# Shaping a minibinder against GroES

A methionine sits on a strand near the C-terminus of GroES, the co-chaperonin of Francisella tularensis subsp. holarctica. Around it lies a largely nonpolar surface bordered by charged residues, the site addressed here by a 69-residue minibinder.

Target sequence: MNIRPLQDRVLVRRAEEEKKSAGGIILTGNAQEKPSQGEVVAVGNGKKLDNGTTLPMDVKVGDKVLFGKYSGSEVKVGDETLLMMREEDIMGIIA

Starting binder: SREEEERELGYEILRYLEKGKITIPRRRLRNAIRYLEVALEAEDDRKIRRKFRKYIRMLKRELRRARNQ

A model of the two together, with the target as the first chain:
Amino acid sequence: MNIRPLQDRVLVRRAEEEKKSAGGIILTGNAQEKPSQGEVVAVGNGKKLDNGTTLPMDVKVGDKVLFGKYSGSEVKVGDETLLMMREEDIMGIIA
Amino acid sequence: SREEEERELGYEILRYLEKGKITIPRRRLRNAIRYLEVALEAEDDRKIRRKFRKYIRMLKRELRRARNQ
Repeated sequence: MNIRPLQDRVLVRRAEEEKKSAGGIILTGNAQEKPSQGEVVAVGNGKKLDNGTTLPMDVKVGDKVLFGKYSGSEVKVGDETLLMMREEDIMGIIA
Repeated sequence: SREEEERELGYEILRYLEKGKITIPRRRLRNAIRYLEVALEAEDDRKIRRKFRKYIRMLKRELRRARNQ
């Protein structure tokens, strides 16, 4: 069961923490990857406006995103720690 | 610190803009400009400062375009 973010919230997997999991996975390059990057795991349906309309999300599942180092709140899902943040915390989508 | 984070984010944005590998959503343009400006204030190298100003101007143009839509 995946957590489904509400409104304009986005669930993000921080890149460096995922690369340190056990299991023999080959670590990318040296460990100096920026902590401000991650992959979108889940997105909300969008922010509800006072008039009942929902603003569409700018990001989608699978997007690589850039965000501030202190953005979001940590959320534990099983043994994995993810970040819950608002879409406004995301600065851009990395190609 | 927060000032250090904002500066680092400005440099990261510059790096990805130069590679052409970042898309900044319309609603985040103003924040991206701010982070670039914070990094510019800390930068002493004239060539790098010119790059920051180039992209700040580019993003400000995009922001004006977004307001007209």

That methionine, target M91, initially lies against binder L9 in the first helix and Y35 in the second. Between these helices, a short binder strand pairs with the target backbone around I93. All structures and outcomes here come from computation, and no affinity has been measured. Each step makes substitutions in the best design so far and is compared with it.

## 1. S1F and T23H

For binding to the target, S1F with T23H is predicted to be neutral. Binder position 1 makes no lasting contact as either residue. On the binder strand, H23 keeps the backbone hydrogen bond that T23 makes with target I93, plausibly because that bond needs no particular side chain. The starting design stays.

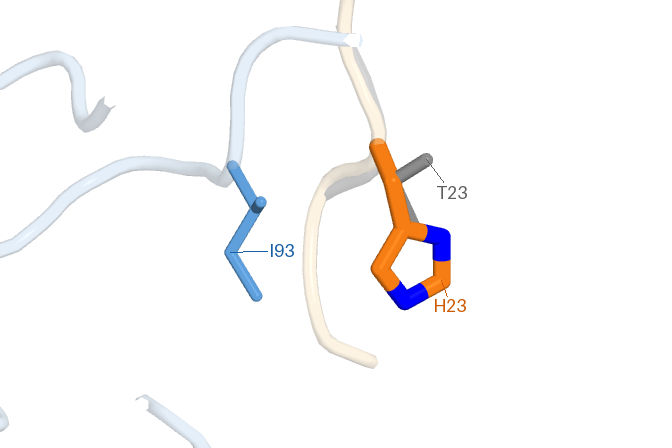
T23H beside target I93, with the old binder laid onto the new pose, the old side chain gray, the new one orange and the target blue. Here and below, any dashes link polar atoms that lie close in one sampled model; the text goes by what most predictions agree on, which may be fewer bonds.

## 2. R15A, Y16E and R28W

With R15A, Y16E and R28W in place, predicted binding falls, and the variant cannot be placed reliably. Binder R15 has no stable contact to lose. Y16, however, hydrogen-bonds to target Q37 and covers I94, while R28 bonds to the backbone of target E87 and E88. Either loss could matter, and all three substitutions are dropped.

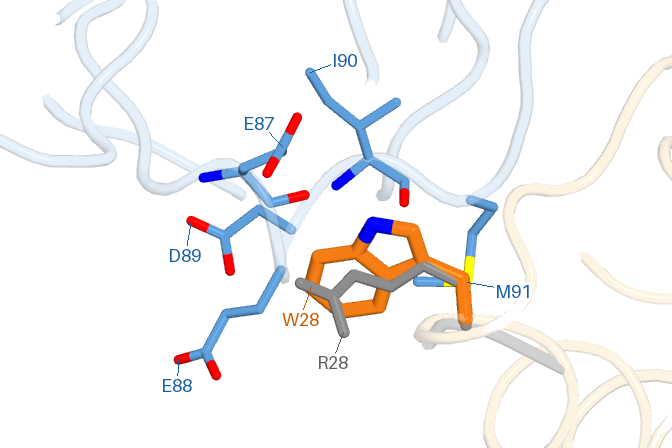
R28W near target E87, E88 and M91, with the variant laid onto the earlier design's pose.

## 3. E5K and E12K

The E5K, E12K mutant has diminished predicted binding and an uncertain position on the target. In the first helix, binder E5 hydrogen-bonds to the backbone of target K69 and Y70, and E12 rests against target L66. Two new positive charges near target K69 may be unwelcome. Both glutamates stay.

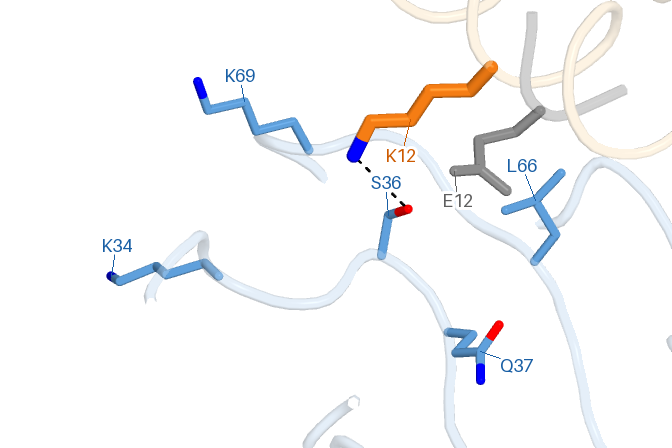
E12K with target K34, Q37, L66 and K69.

## 4. K21R and P25L

With K21R and P25L, modelled binding is stronger than for the best design so far. Binder P25, just past the strand, touches target D58. L25 instead meets target I90 and I93 and forms a backbone hydrogen bond with M91. Leucine has the amide hydrogen that proline lacks, so it may extend the strand pairing.

Binder R21 keeps the backbone bond to target A95 and adds contact with I94, though it nears the like charge of K64. Binder I13 replaces L9 against target M91. The two substitutions share the credit and are carried forward.

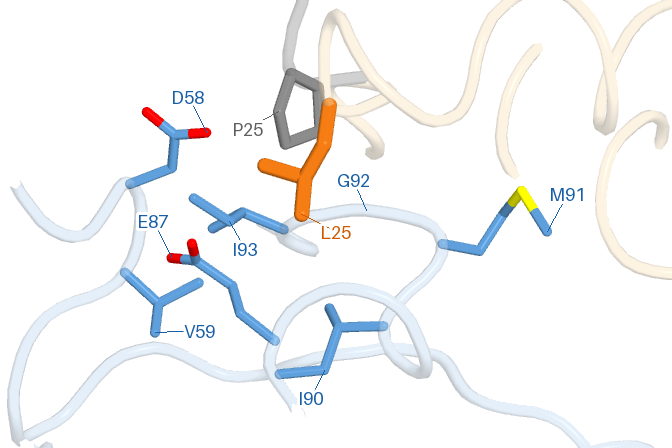
P25L among target D58, I90, M91 and I93.

## 5. R27K

The prediction for R27K is likely better binding. In the binder's second helix, lysine preserves arginine's salt bridges to target D58 and E87 and also lies snugly against E87. Its slimmer tip may fit this acidic patch better. K27 is kept.

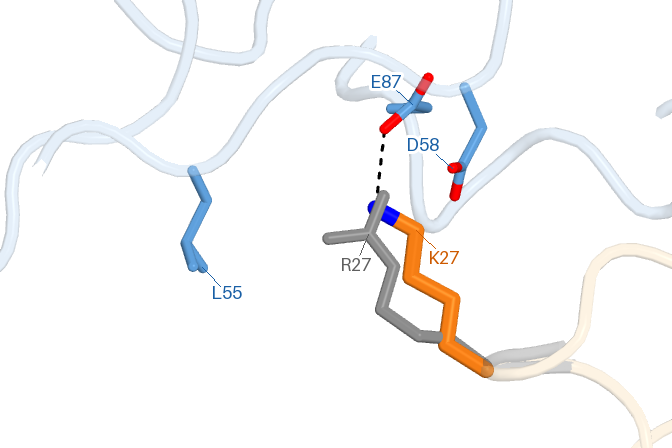
R27K with target L55, D58 and E87.

## 6. E5I, E8D and L25G

The E5I, E8D, L25G variant is expected to bind less strongly than the best design so far, and its placement is unresolved. Binder E5 contacts target Y70, whereas E8 only grazes target E33 and P35. Glycine at 25 removes the side chain covering target I90 and I93 and loosens the backbone, a plausible but unisolated cause. None is retained.

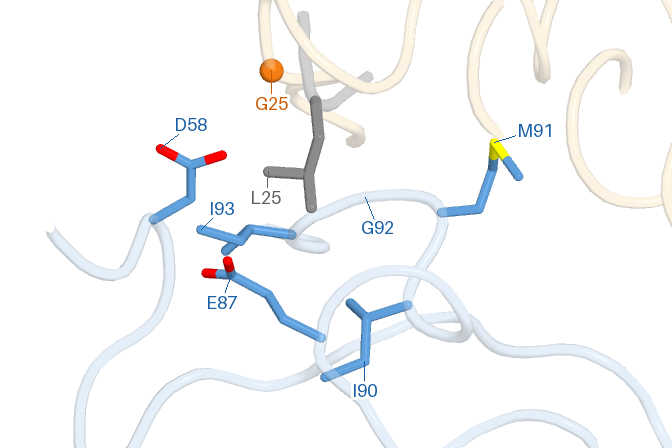
L25G near target I90, M91 and I93.

## 7. E5R

For predicted binding, E5R is detrimental. Binder R5 rests on target Y70 as glutamate does, and binder R21 regains contact with target I94, so the contacts do not explain the decline. The arginine finds no acidic partner in this pose, and E5 stays.

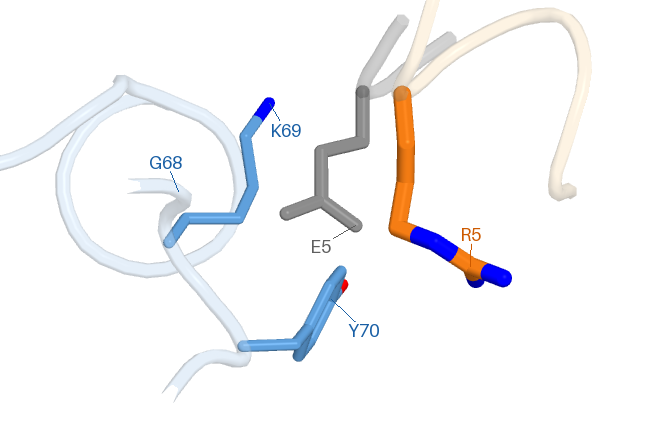
E5R beside target G68, K69 and Y70.

## 8. E5W, E12M and T23S

With E5W, E12M and T23S in place, computed binding drops. Binder W5 spreads from target Y70 onto K69, M12 touches target P35 as E12 does, and S23 preserves the backbone bond to target I93. These contacts offer no clear cause, and the set is discarded.

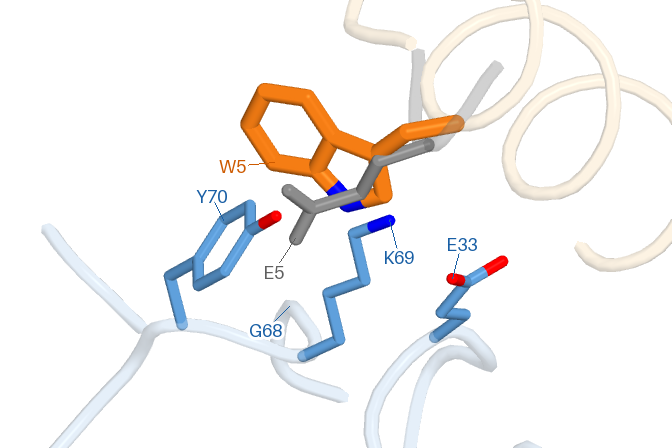
E5W with target E33, K69 and Y70.

## 9. R21I and T23F

In the R21I, T23F mutant, predicted binding is greatly diminished, with no dependable binding geometry. Binder R21 holds target A95 through both backbone and side chain, and isoleucine cannot supply the side-chain hydrogen bond. Phenylalanine adds nonpolar bulk where binder T23 pairs with target I93. Either might disturb the pairing, and neither is kept.

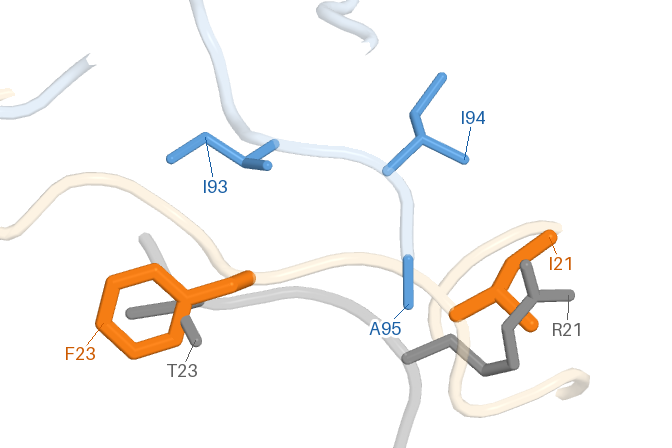
R21I and T23F alongside target I93, I94 and A95.

## 10. R21W and I22L

With R21W and I22L, predicted binding is far weaker than for the best design so far, and the arrangement of the complex is uncertain. Tryptophan replaces the flexible arginine bonded to target A95. Binder I22 fits against target L66 and G92, and leucine, though equally large, branches differently and favors strands less. Shape may matter here, but the effects cannot be separated. Both are rejected.

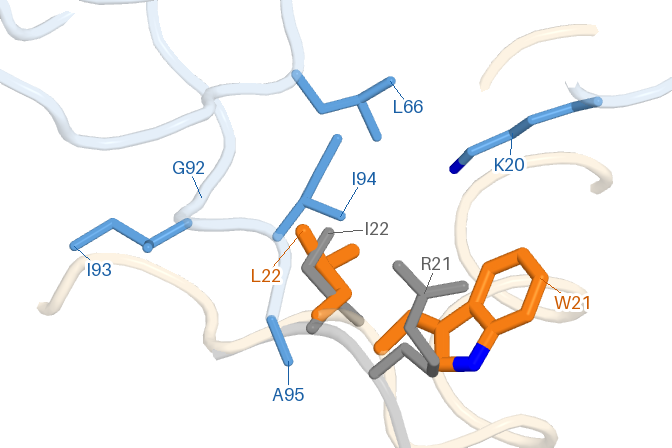
I22L and R21W near target L66, G92, I94 and A95.

## 11. E4R, L9P and I13L

For E4R, L9P and I13L, the forecast is much worse binding, without a trustworthy pose. Binder E4 has no regular partner, but L9 touches target P35 and I13 touches target M91. Proline interrupts helical hydrogen bonding, so it may distort the helix presenting both side chains. All three are set aside.

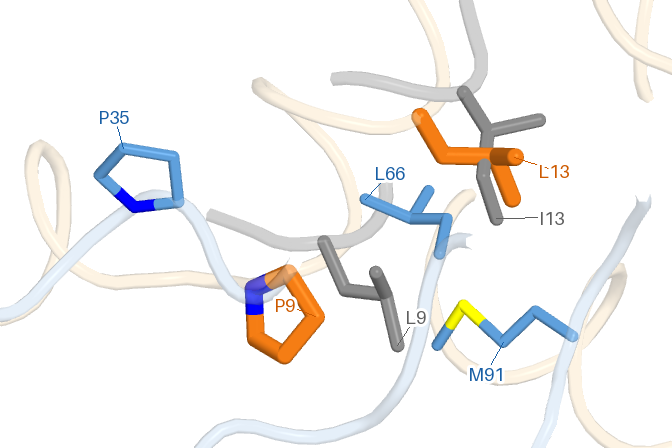
L9P and I13L with target P35, L66 and M91.

## 12. Y16T and T23V

The Y16T, T23V variant appears, by prediction, to bind far less strongly, and it finds no settled position. Binder Y16 covers target L66 and I94 while hydrogen-bonding to Q37, a span that threonine is probably too short to match. Valine resembles T23 in shape and could in principle still pair with target I93, making Y16T the likelier cause. Neither goes forward.

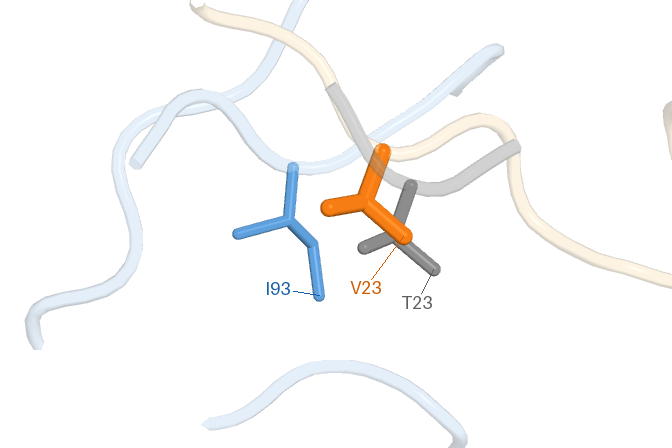
T23V beside target I93.

## 13. R28Y

For binding to the target, R28Y is predicted to be severely detrimental, leaving the pose undetermined. Binder R28 hydrogen-bonds to the backbone of target E88 and lies along E88 and M91. This lone substitution suggests that a rigid, neutral ring cannot replace a flexible, positive donor at this acidic edge, consistent with the R28W variant in step 2. R28 stays.

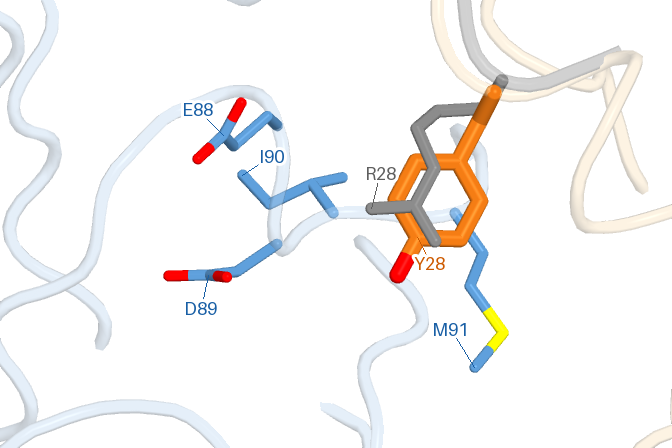
R28Y near target E88, D89 and M91.

## 14. Y16D and Y35R

With Y16D and Y35R in place, predicted binding falls steeply, and no reliable complex emerges. Aspartate removes the ring that covers target L66 and I94 and reaches Q37. Arginine replaces the binder ring resting on target M91. Both put charge by nonpolar surface, which probably costs more to bury. The tyrosines stay.

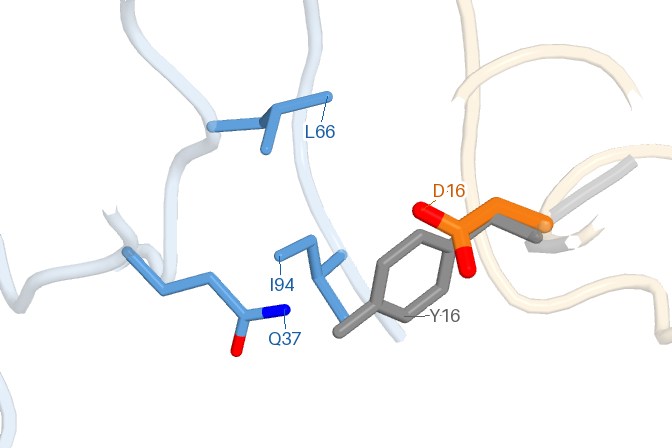
Y16D with target Q37, L66 and I94.

## 15. E8N and L9M

The E8N, L9M mutant shows greatly enhanced predicted binding. Binder E8 only brushes target E33 and P35, whereas neutral N8 settles against E33, perhaps because repulsion is relieved. Binder L9 touches target P35, but the longer, flexible M9 also reaches L66 and M91.

Elsewhere, binder E5 and E12 gain contact with target E33 and L66 respectively, while R28 stops resting on target E88. The first helix seems better seated, and the pair is carried forward with the credit shared.

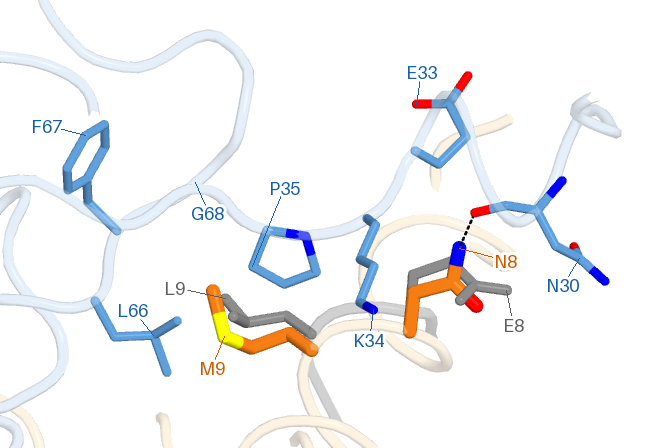
L9M and E8N among target E33, P35, L66 and F67.

## 16. E4T, R21N and I22T

With E4T, R21N and I22T, expected binding is much weaker than for the best design so far, and placement is doubtful. Replacing binder E4 and R21 removes like charges near target E33 and K64, respectively. But R21 also pairs with target A95, and threonine puts a hydroxyl where I22 meets target L66 and G92. Disruption along the strand may outweigh any relief. None is kept.

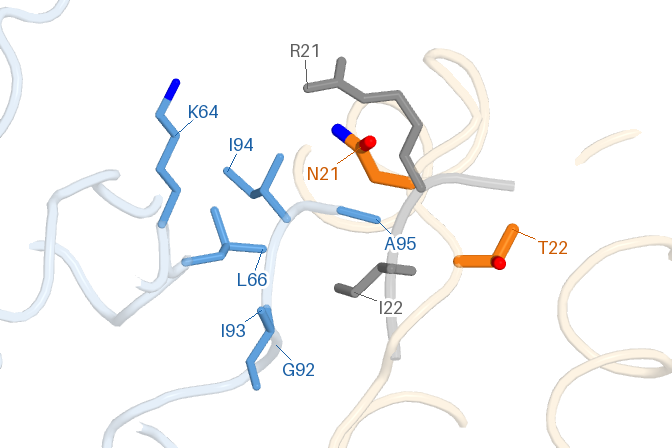
R21N and I22T with target K64, L66, G92 and A95.

## 17. E4M and L25F

The outlook for E4M with L25F is much worse predicted binding. Binder M4 still touches target E33, without the like charge. F25 keeps leucine's contacts with target V59, I90 and I93 and its backbone bond to M91, adding D58 and G92. Binder K27 and R28 regain contacts with target D58 and E88.

However, binder E5, E12 and I22 lose contact with target E33, L66 and G92, respectively. The larger ring may shift the binder, though E4M could contribute. Both are dropped.

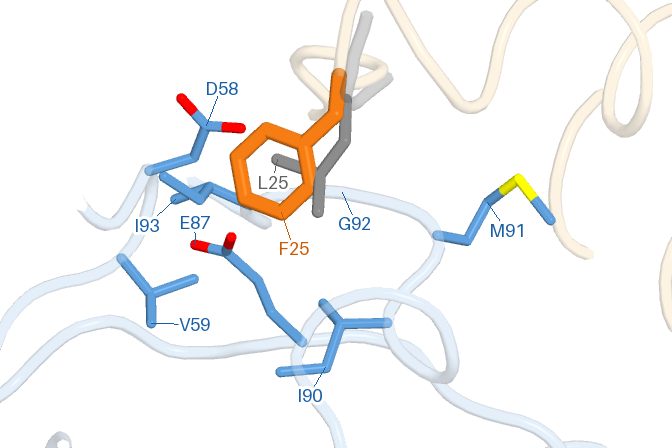
L25F among target D58, V59, I90, G92 and I93.

## 18. E12M and K27E

The E12M, K27E variant is modelled as binding far less strongly. Binder M12 preserves contact with target P35 and L66, and R28 returns to target E88. Binder E27, however, loses lysine's salt bridge to target E87 and has no lasting contact. Reversing the charge beside an acidic patch is the likelier cause. Neither is retained.

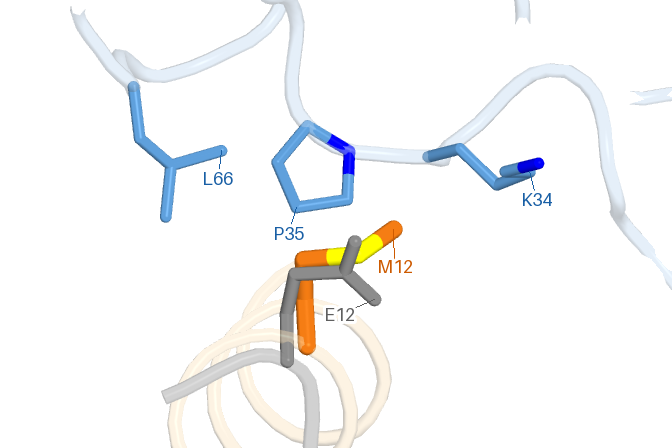
E12M with target K34, P35 and L66.

## 19. E5R, E12A and N31K

For predicted binding, the combination of E5R, E12A and N31K is beneficial. Binder R5 still touches target E33 and Y70, but a salt bridge to E33 replaces glutamate's like-charge encounter. A12 keeps target P35 and gives up L66, while K31, like N31, only skims target M91. Binder M9 trades target M91 for F67, and R28 regains close contact with target E88.

E5R alone is unfavorable in step 7, where it forms no salt bridge. The N8, M9 background may now bring target E33 within reach, although the accompanying substitutions could also be responsible. All three are kept.

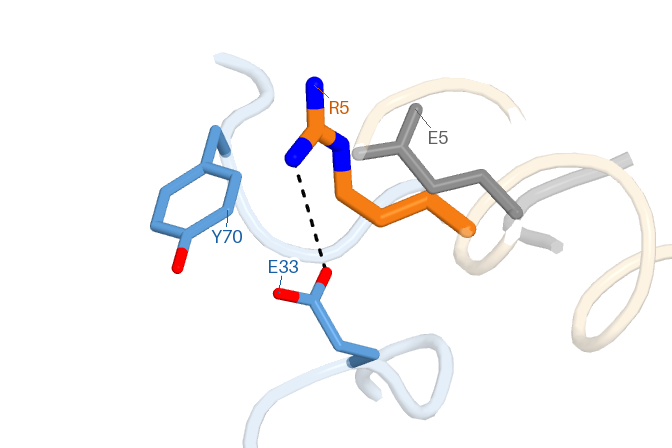
E5R with target E33 and Y70.

## What this target wants from a binder

The design from step 19 is the best overall. It carries E5R, E8N, L9M, E12A, K21R, P25L, R27K and N31K, and is predicted to bind far better than the start, with a confidently modelled interface.

Final binder: SREERERNMGYAILRYLEKGRITILRKRLRKAIRYLEVALEAEDDRKIRRKFRKYIRMLKRELRRARNQ

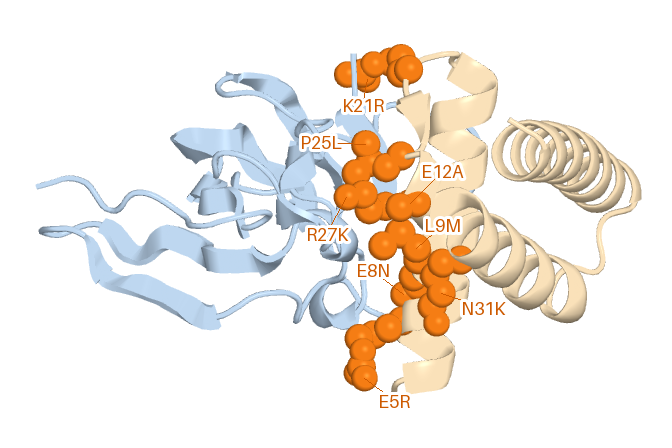
The whole final complex, with the target pale blue, the binder pale orange and side chains that differ from the start as orange spheres.

The predictions favor backbone pairing from binder R21, T23 and L25 to target A95, I93 and M91. Isoleucine at 22 and leucine at 25 supply the accompanying nonpolar fit, while position 23 tolerates histidine. Around this strand, they favor flexible M9 against target P35, L66 and F67, I13 and Y35 against M91, and Y16 spanning Q37, L66 and I94. A small side chain suffices at 12.

At the acidic borders, the predictions favor lysine at binder 27 for target E87 and arginine at 28 for the E88 backbone. Near target E33, they favor neutral N8, and R5 in a setting where it can form a salt bridge.

The clearest thing to avoid is an aromatic ring at 28. Evidence from combined substitutions also argues against an acid at 27, short or acidic residues at 16, glycine or phenylalanine at 25, proline in the first helix, and replacing R21 together with a nearby strand residue.